Client: The target is the addiction module toxin RelE from the Microgenomates group: MYYVAASGHIPVADFLNAAGPKIKSKALRILMHVEEYGLHAVISHIKKLSGTPIWEIRILGTDSVRILFITEIDKHVLLLHAFYKKTQKTPAKDIAVALNRLDEYRGRT

The starting minibinder is: MDKEIKLSKQFKEDMLNYLRSKSPEARKAAFEAMKKYGILEKKKKLFGLSEEAVFNALLDGLEEAYDTWLEEGGDEDNPDEFYDILDDFFN

In silico complex, binder last:
Amino acid sequence: MYYVAASGHIPVADFLNAAGPKIKSKALRILMHVEEYGLHAVISHIKKLSGTPIWEIRILGTDSVRILFITEIDKHVLLLHAFYKKTQKTPAKDIAVALNRLDEYRGRT
Amino acid sequence: MDKEIKLSKQFKEDMLNYLRSKSPEARKAAFEAMKKYGILEKKKKLFGLSEEAVFNALLDGLEEAYDTWLEEGGDEDNPDEFYDILDDFFN
Repeated sequence: MYYVAASGHIPVADFLNAAGPKIKSKALRILMHVEEYGLHAVISHIKKLSGTPIWEIRILGTDSVRILFITEIDKHVLLLHAFYKKTQKTPAKDIAVALNRLDEYRGRT
Repeated sequence: MDKEIKLSKQFKEDMLNYLRSKSPEARKAAFEAMKKYGILEKKKKLFGLSEEAVFNALLDGLEEAYDTWLEEGGDEDNPDEFYDILDDFFN
């Protein structure tokens, strides 16, 4: 499931469409495995960001892509943010974007 | 806290030695290297899996990364680019 901004923009979907079919296909294949088999099926592609509820999917290739997500119930994932990673550590700005979107999402009641 | 795991050159060589040879000796060296860095224990706790299951999954992912690197034009005679990929893979 994609995070949808109040404006109707879908940031992760827009990012993957702009990144091109090769990166998009790799990302969707990993996400299909998560939905069908759970996080255990993609151990080598994911990590947990310490001190947050955020997980990170790694799409290896010429340009390293990362997708920040949460999982809540029944192996459903909420895709919050995608970016090109230029350093080994996830930038604080990208973590903040994902956390702000999560807070906004959870406030929708 | 998400701190970068600083991988030694020897660790990276142990990974590459396994990927090139697939020998039992290189496999054991890769296991001991990952164990020494706490990589296996961290993933074991996170996913509730055995140490061996975590190790096998990580090796499978490394093989995929190595094959992808070669397919995209990686130079086996100049592994520095793959060493950067290893830093990314484990971080």

Consultant: All structures and binding effects here are computed, not measured.

Client: Binder loop residue Leu49 rests against the target's His40 and Ile43. Would p.Leu49Phe make a stronger or weaker predicted binder?

Consultant: Far weaker, with no reliable placement on the target. The rigid ring may not fit where leucine does. The starting design remains the incumbent.

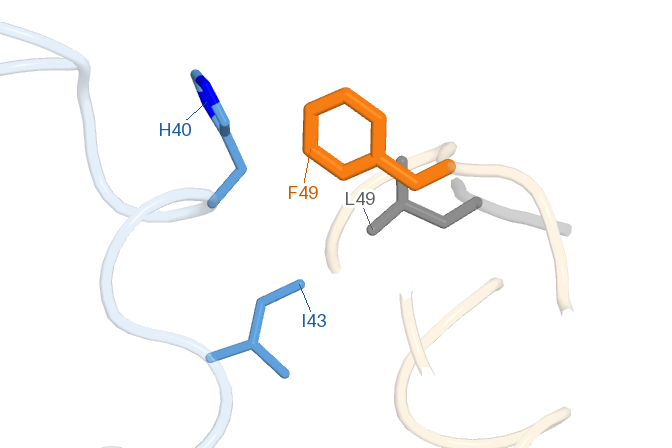
Binder p.Leu49Phe by target His40 and Ile43, with the old side chain gray, the new orange and target residues blue. In every panel, a dashed line is a polar contact in that particular model; the discussion ignores those that don't recur across predictions.

Client: In binder helix 3, Phe47 contacts target Leu39, His40, Ile43, Ile46 and Trp55. In helix 5, Asp88 hydrogen-bonds to target Ser64 and Gln88 and pairs with Arg66. Does p.Phe47Tyr/p.Asp88Lys push predicted affinity up or down?

Consultant: Sharply down, and the binding mode becomes uncertain. Lysine could repel Arg66, though this variant alone cannot separate the mutations.

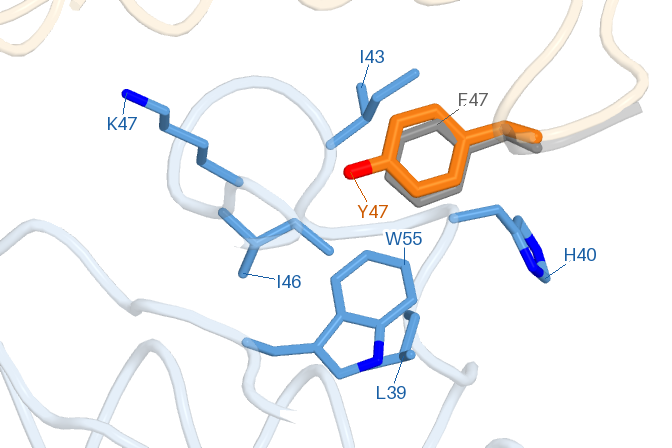
Binder p.Phe47Tyr near target Ile43, Ile46 and Trp55.

Client: Binder Lys43, in helix 3, hydrogen-bonds to the backbone of target Ile43 and Ile46, while Glu64, in helix 4, pairs with target Arg29. Which way does p.Lys43Tyr/p.Glu64His move modelled binding?

Consultant: Steeply downward, without a trustworthy complex. Both mutations remove a charged group with a partner, so either could be responsible.

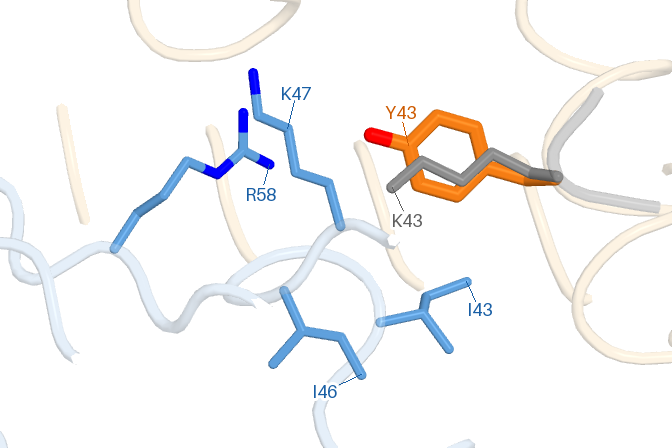
Binder p.Lys43Tyr near target Ile43, Ile46 and Arg58.

Client: Binder Gly61 and Ala65, in helix 4, just graze target Ser44 and Leu60, respectively. Claim: p.Gly61Phe/p.Ala65Met is predicted to beat the incumbent. Agree?

Consultant: Disagree; it is predicted to bind far worse, in no dependable orientation. The added bulk may hold the helix off the target.

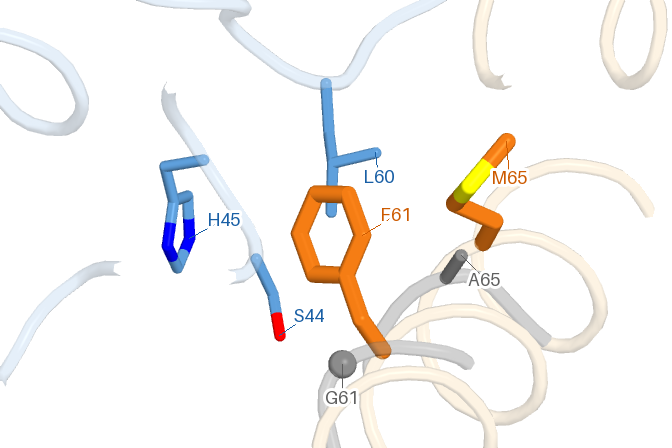
Binder p.Gly61Phe/p.Ala65Met near target Ser44, His45 and Leu60.

Client: Binder Leu46, in helix 3, lies against target Lys48 and Trp55, and Gly61 skims Ser44. Is p.Leu46Gly/p.Gly61Arg expected to be stronger or weaker?

Consultant: Much weaker, with no convincing fit. Glycine gives up packing and may loosen the helix, while arginine may crowd the interface. Their effects cannot be separated.

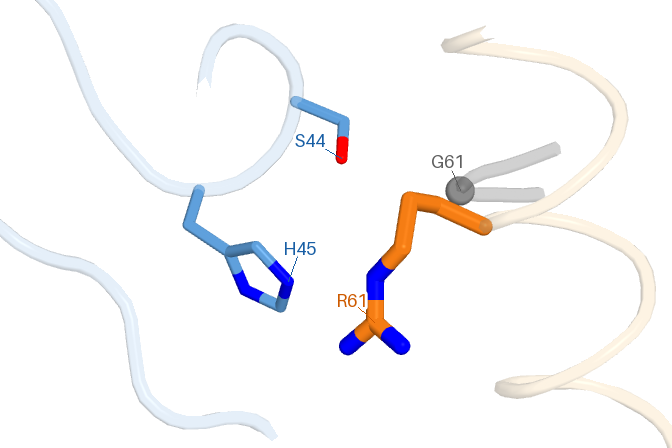
Binder p.Gly61Arg near target Ser44 and His45.

Client: Binder Phe89, in helix 5, leans on target Ser44 and makes a backbone hydrogen bond with Arg58. Does p.Phe89Glu raise or lower predicted affinity?

Consultant: It lowers it, and the placement turns unreliable. A carboxylate probably suits this partly sheltered spot less than a nonpolar group.

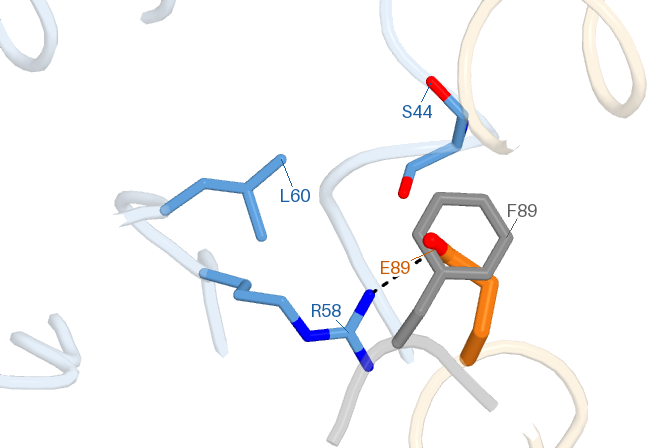
Binder p.Phe89Glu near target Ser44, Arg58 and Leu60.

Client: Binder Ala65 hardly reaches target Leu60. In which direction does p.Ala65Leu push computed binding?

Consultant: Downward. The leucine does pack against Leu60, but binder Lys43 loses both hydrogen bonds to the target backbone. The extra bulk may unseat the binder elsewhere.

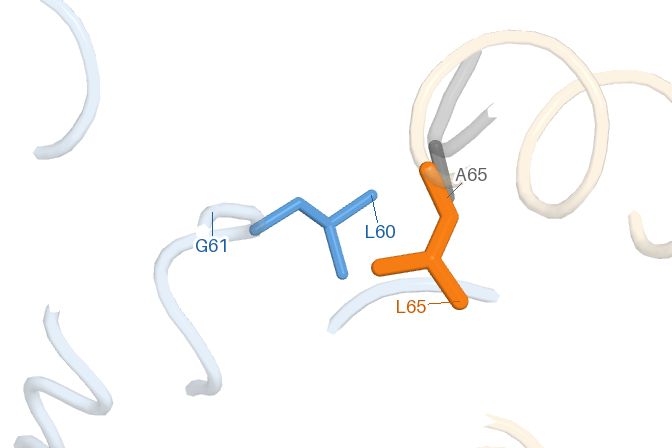
Binder p.Ala65Leu near target Leu60 and Gly61.

Client: Binder Leu58, in helix 4, sits against target Ser44. Claim: p.Leu58Ser improves predicted binding. Agree?

Consultant: Disagree; the prediction is about equal, so the incumbent stays. Serine makes no lasting contact, while binder Glu64 gains a hydrogen bond to target His45. The leucine's packing seems dispensable.

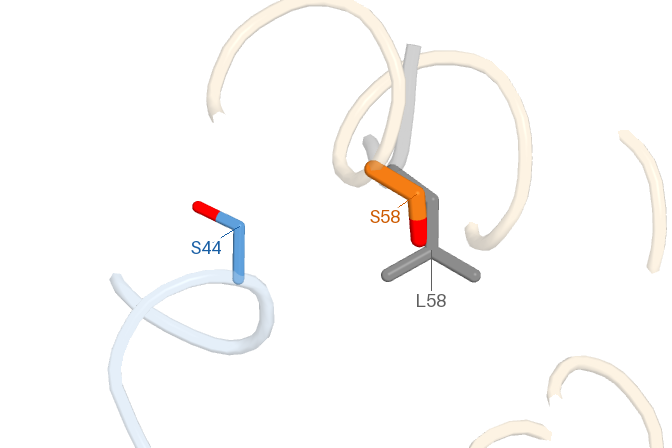
Binder p.Leu58Ser beside target Ser44.

Client: Binder loop residue Asp2 touches target Leu49 and hydrogen-bonds to Ser50, and Phe89 meets Ser44 and Arg58. Would p.Asp2Glu/p.Phe89Val be stronger or weaker in the model?

Consultant: Neither; it is comparable and is not kept. Glu2 forms a salt bridge with target Lys47, while Val89 only brushes Ser44 and Arg58. Gains and losses may cancel.

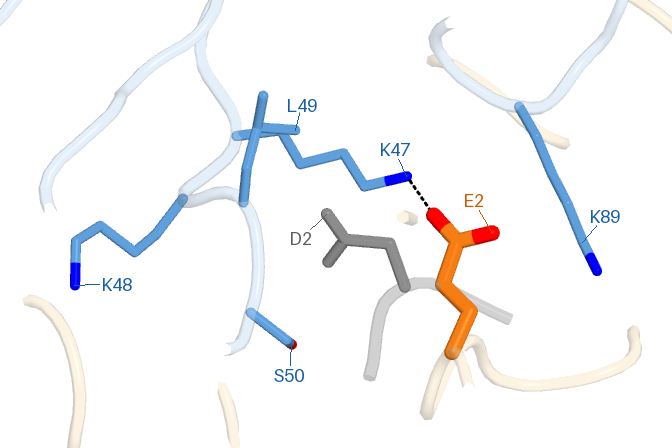
Binder p.Asp2Glu near target Lys47, Leu49 and Ser50.

Client: Binder Phe47 covers the target patch around Ile43 and Trp55. Does p.Phe47Tyr alone send predicted affinity up or down?

Consultant: Neither direction, it seems, and the incumbent stands. Tyrosine keeps target Ile43, Ile46 and Trp55 but loses Leu39 and His40. Its tolerance here suggests that p.Asp88Lys drove the earlier pair's decline.

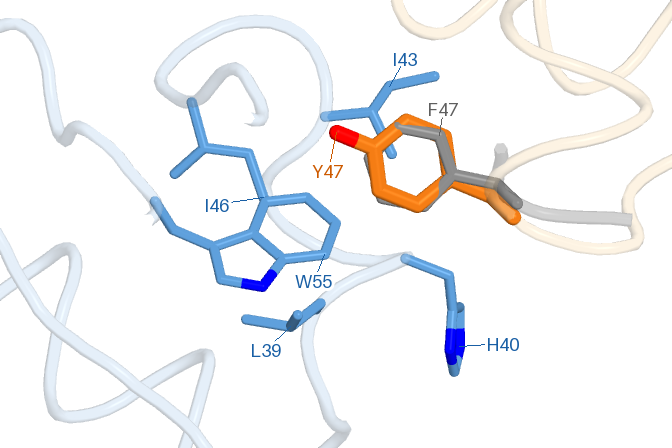
Binder p.Phe47Tyr among target Leu39, His40, Ile43, Ile46 and Trp55.

Client: Binder Lys43 bonds to the target backbone, and Phe89 rests on target Ser44. Where does p.Lys43Thr/p.Phe89Trp take modelled binding?

Consultant: Far downward, leaving no credible arrangement. Threonine may be too short for those bonds, or tryptophan too large for its spot.

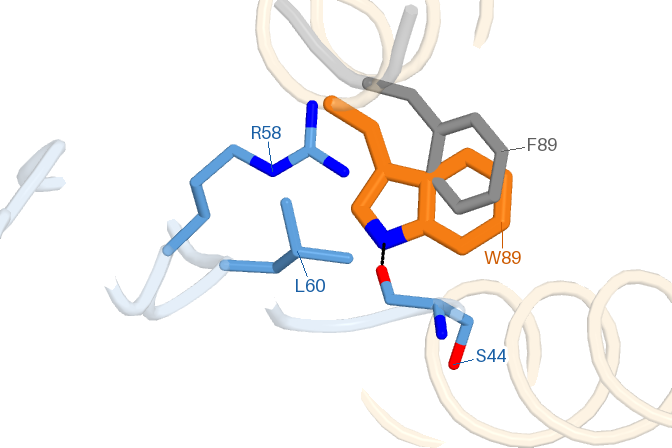
Binder p.Phe89Trp near target Ser44, Arg58 and Leu60.

Client: Binder Thr68, in helix 4, scarcely touches target Lys26. Claim: p.Thr68Asp is a better predicted binder than the incumbent. Agree?

Consultant: Agree, and it becomes the incumbent. Aspartate still only grazes Lys26, though binder Asp88 gains a backbone hydrogen bond with target Arg58. The contacts explain little; negative charge probably suits the nearby target Lys26 and Arg29.

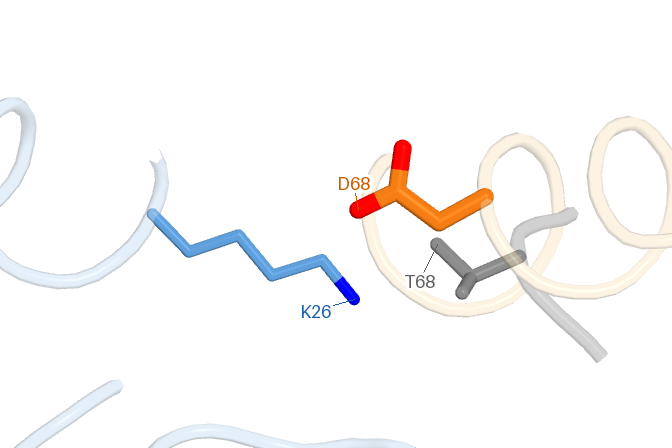
Binder p.Thr68Asp beside target Lys26.

Client: Binder Phe47 now contacts target Leu39, Ile43, Ile46 and Trp55, and Asp88 has that bond to Arg58. Would p.Phe47Trp/p.Asp88Glu be predicted stronger or weaker?

Consultant: Weaker. Glu88 adds contacts with target Leu60, Ser64 and Arg66, but Trp47 touches only Ile43 and Ser44, and binder Lys43 loses its hydrogen bonds. Losses around helix 3 may outweigh the gains.

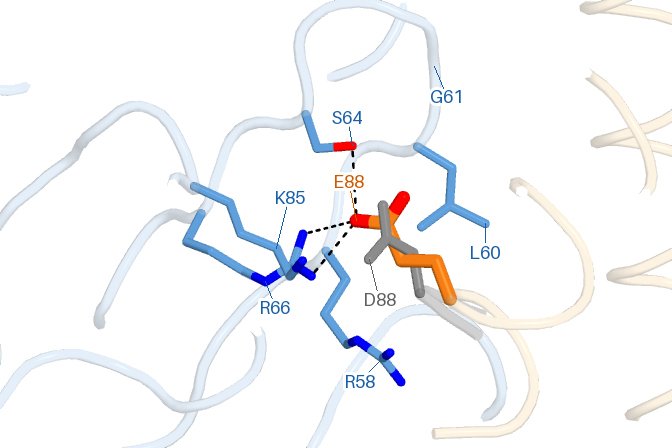
Binder p.Asp88Glu near target Arg58, Leu60, Ser64 and Arg66.

Client: Binder Glu64 hydrogen-bonds to target His45, and Asp88 to Arg58. Does p.Glu64Trp/p.Asp88Glu move expected affinity up or down?

Consultant: Down. Trp64 lies against target Arg29, His33 and His45, and Glu88 again reaches Ser64 and Arg66. Binder Glu72 loses its salt bridge to target Lys22, and Lys43 one hydrogen bond, but the contacts give no clear explanation.

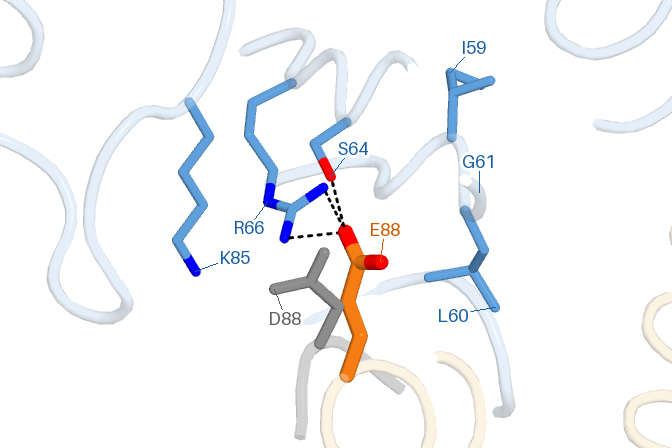
Binder p.Asp88Glu near target Leu60, Ser64, Arg66 and Lys85.

Client: Binder Phe47 still sits on the target's Ile43 and Trp55 patch, and Glu64 bonds to His45. In which direction does p.Phe47Trp/p.Glu64Trp push predicted binding?

Consultant: Upward, giving a new incumbent. The binder shifts, with Trp47 on target Ile43 and Ser44, and Trp64 across Arg29, Ile30, His33 and His45. Binder Ala57 gains a backbone hydrogen bond with Ser44, and Asp68 pairs with Arg29. Binder Lys43 loses its bonds but escapes a close approach to the like-charged target Arg58. The two rings may favor this placement jointly; neither can be credited alone.

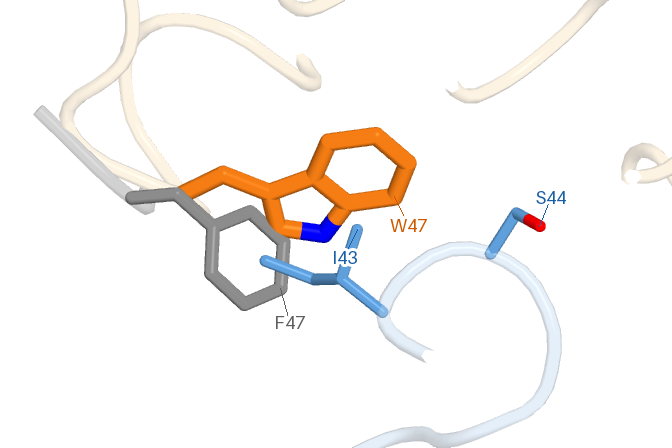
Binder p.Phe47Trp by target Ile43 and Ser44, with the old binder overlaid on the new pose.

Client: Binder Trp47 rests on target Ile43 and Ser44. Claim: p.Trp47Leu outdoes the incumbent in predicted binding. Agree?

Consultant: Disagree; it is predicted to be far worse. Leucine contacts target Ile43 and Trp55, and binder Lys43 regains its bonds, but binder Ala57 loses Ser44 and Ile85 loses Leu60. The large ring probably supports the shifted arrangement.

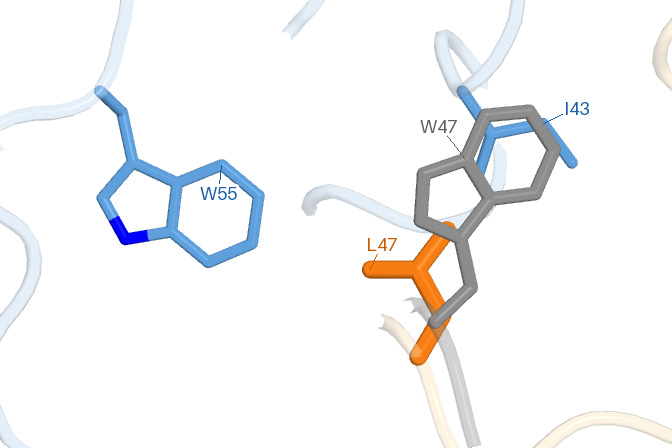
Binder p.Trp47Leu near target Ile43 and Trp55, with the old binder overlaid on the new pose.

Client: Binder Asp88 now pairs with target Arg58 and Arg66, hydrogen-bonds to Ser64 and the same Arg58, and touches Leu60 and Lys85. Would p.Asp88Glu give a stronger or weaker predicted binder?

Consultant: Stronger, and it is kept. Glutamate retains both hydrogen bonds, the Leu60 contact and the Arg66 salt bridge, giving up the Arg58 salt bridge and Lys85. The contacts do not explain the gain. Since both earlier pairs containing this mutation fared worse, its longer reach may help only in the shifted arrangement.

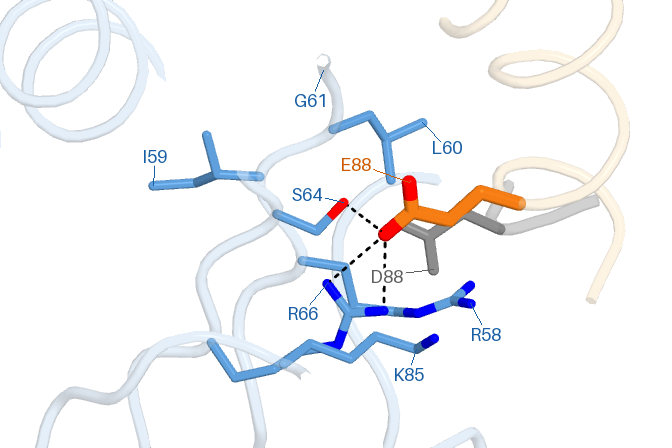
Binder p.Asp88Glu near target Arg58, Leu60, Ser64 and Arg66.

Client: Which design is best overall?

Consultant: The one carrying p.Phe47Trp/p.Glu64Trp/p.Thr68Asp/p.Asp88Glu, predicted with a confident interface to bind far better than the start: MDKEIKLSKQFKEDMLNYLRSKSPEARKAAFEAMKKYGILEKKKKLWGLSEEAVFNALLDGLEWAYDDWLEEGGDEDNPDEFYDILDEFFN

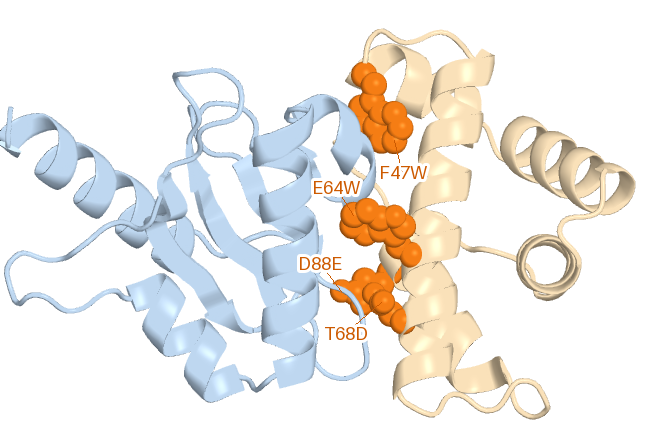
The final complex, with the target pale blue, the binder pale orange and mutated side chains as orange spheres.

Client: What does this target want from a binder?

Consultant: The predictions favor tryptophans together at binder positions 47 and 64, one over target Ile43 and Ser44, the other spanning Arg29, Ile30, His33 and His45. They favor acidic side chains facing the target's basic ones: Asp68 toward Arg29, Glu72 toward Lys26 and, with both tryptophans present, Glu88 toward Arg66. Nonpolar binder Ile85 and Phe89 cover target Leu60, while Ala57 and Asn91 add backbone hydrogen bonds with target Ser44 and Arg58.

On the starting binder, they disfavor phenylalanine at 49, leucine at 65 and glutamate at 89. Lysine at 88 and bulk at 61 also look unfavorable, though both appear only in pairs. Once both tryptophans are in place, they strongly disfavor shrinking position 47 to leucine.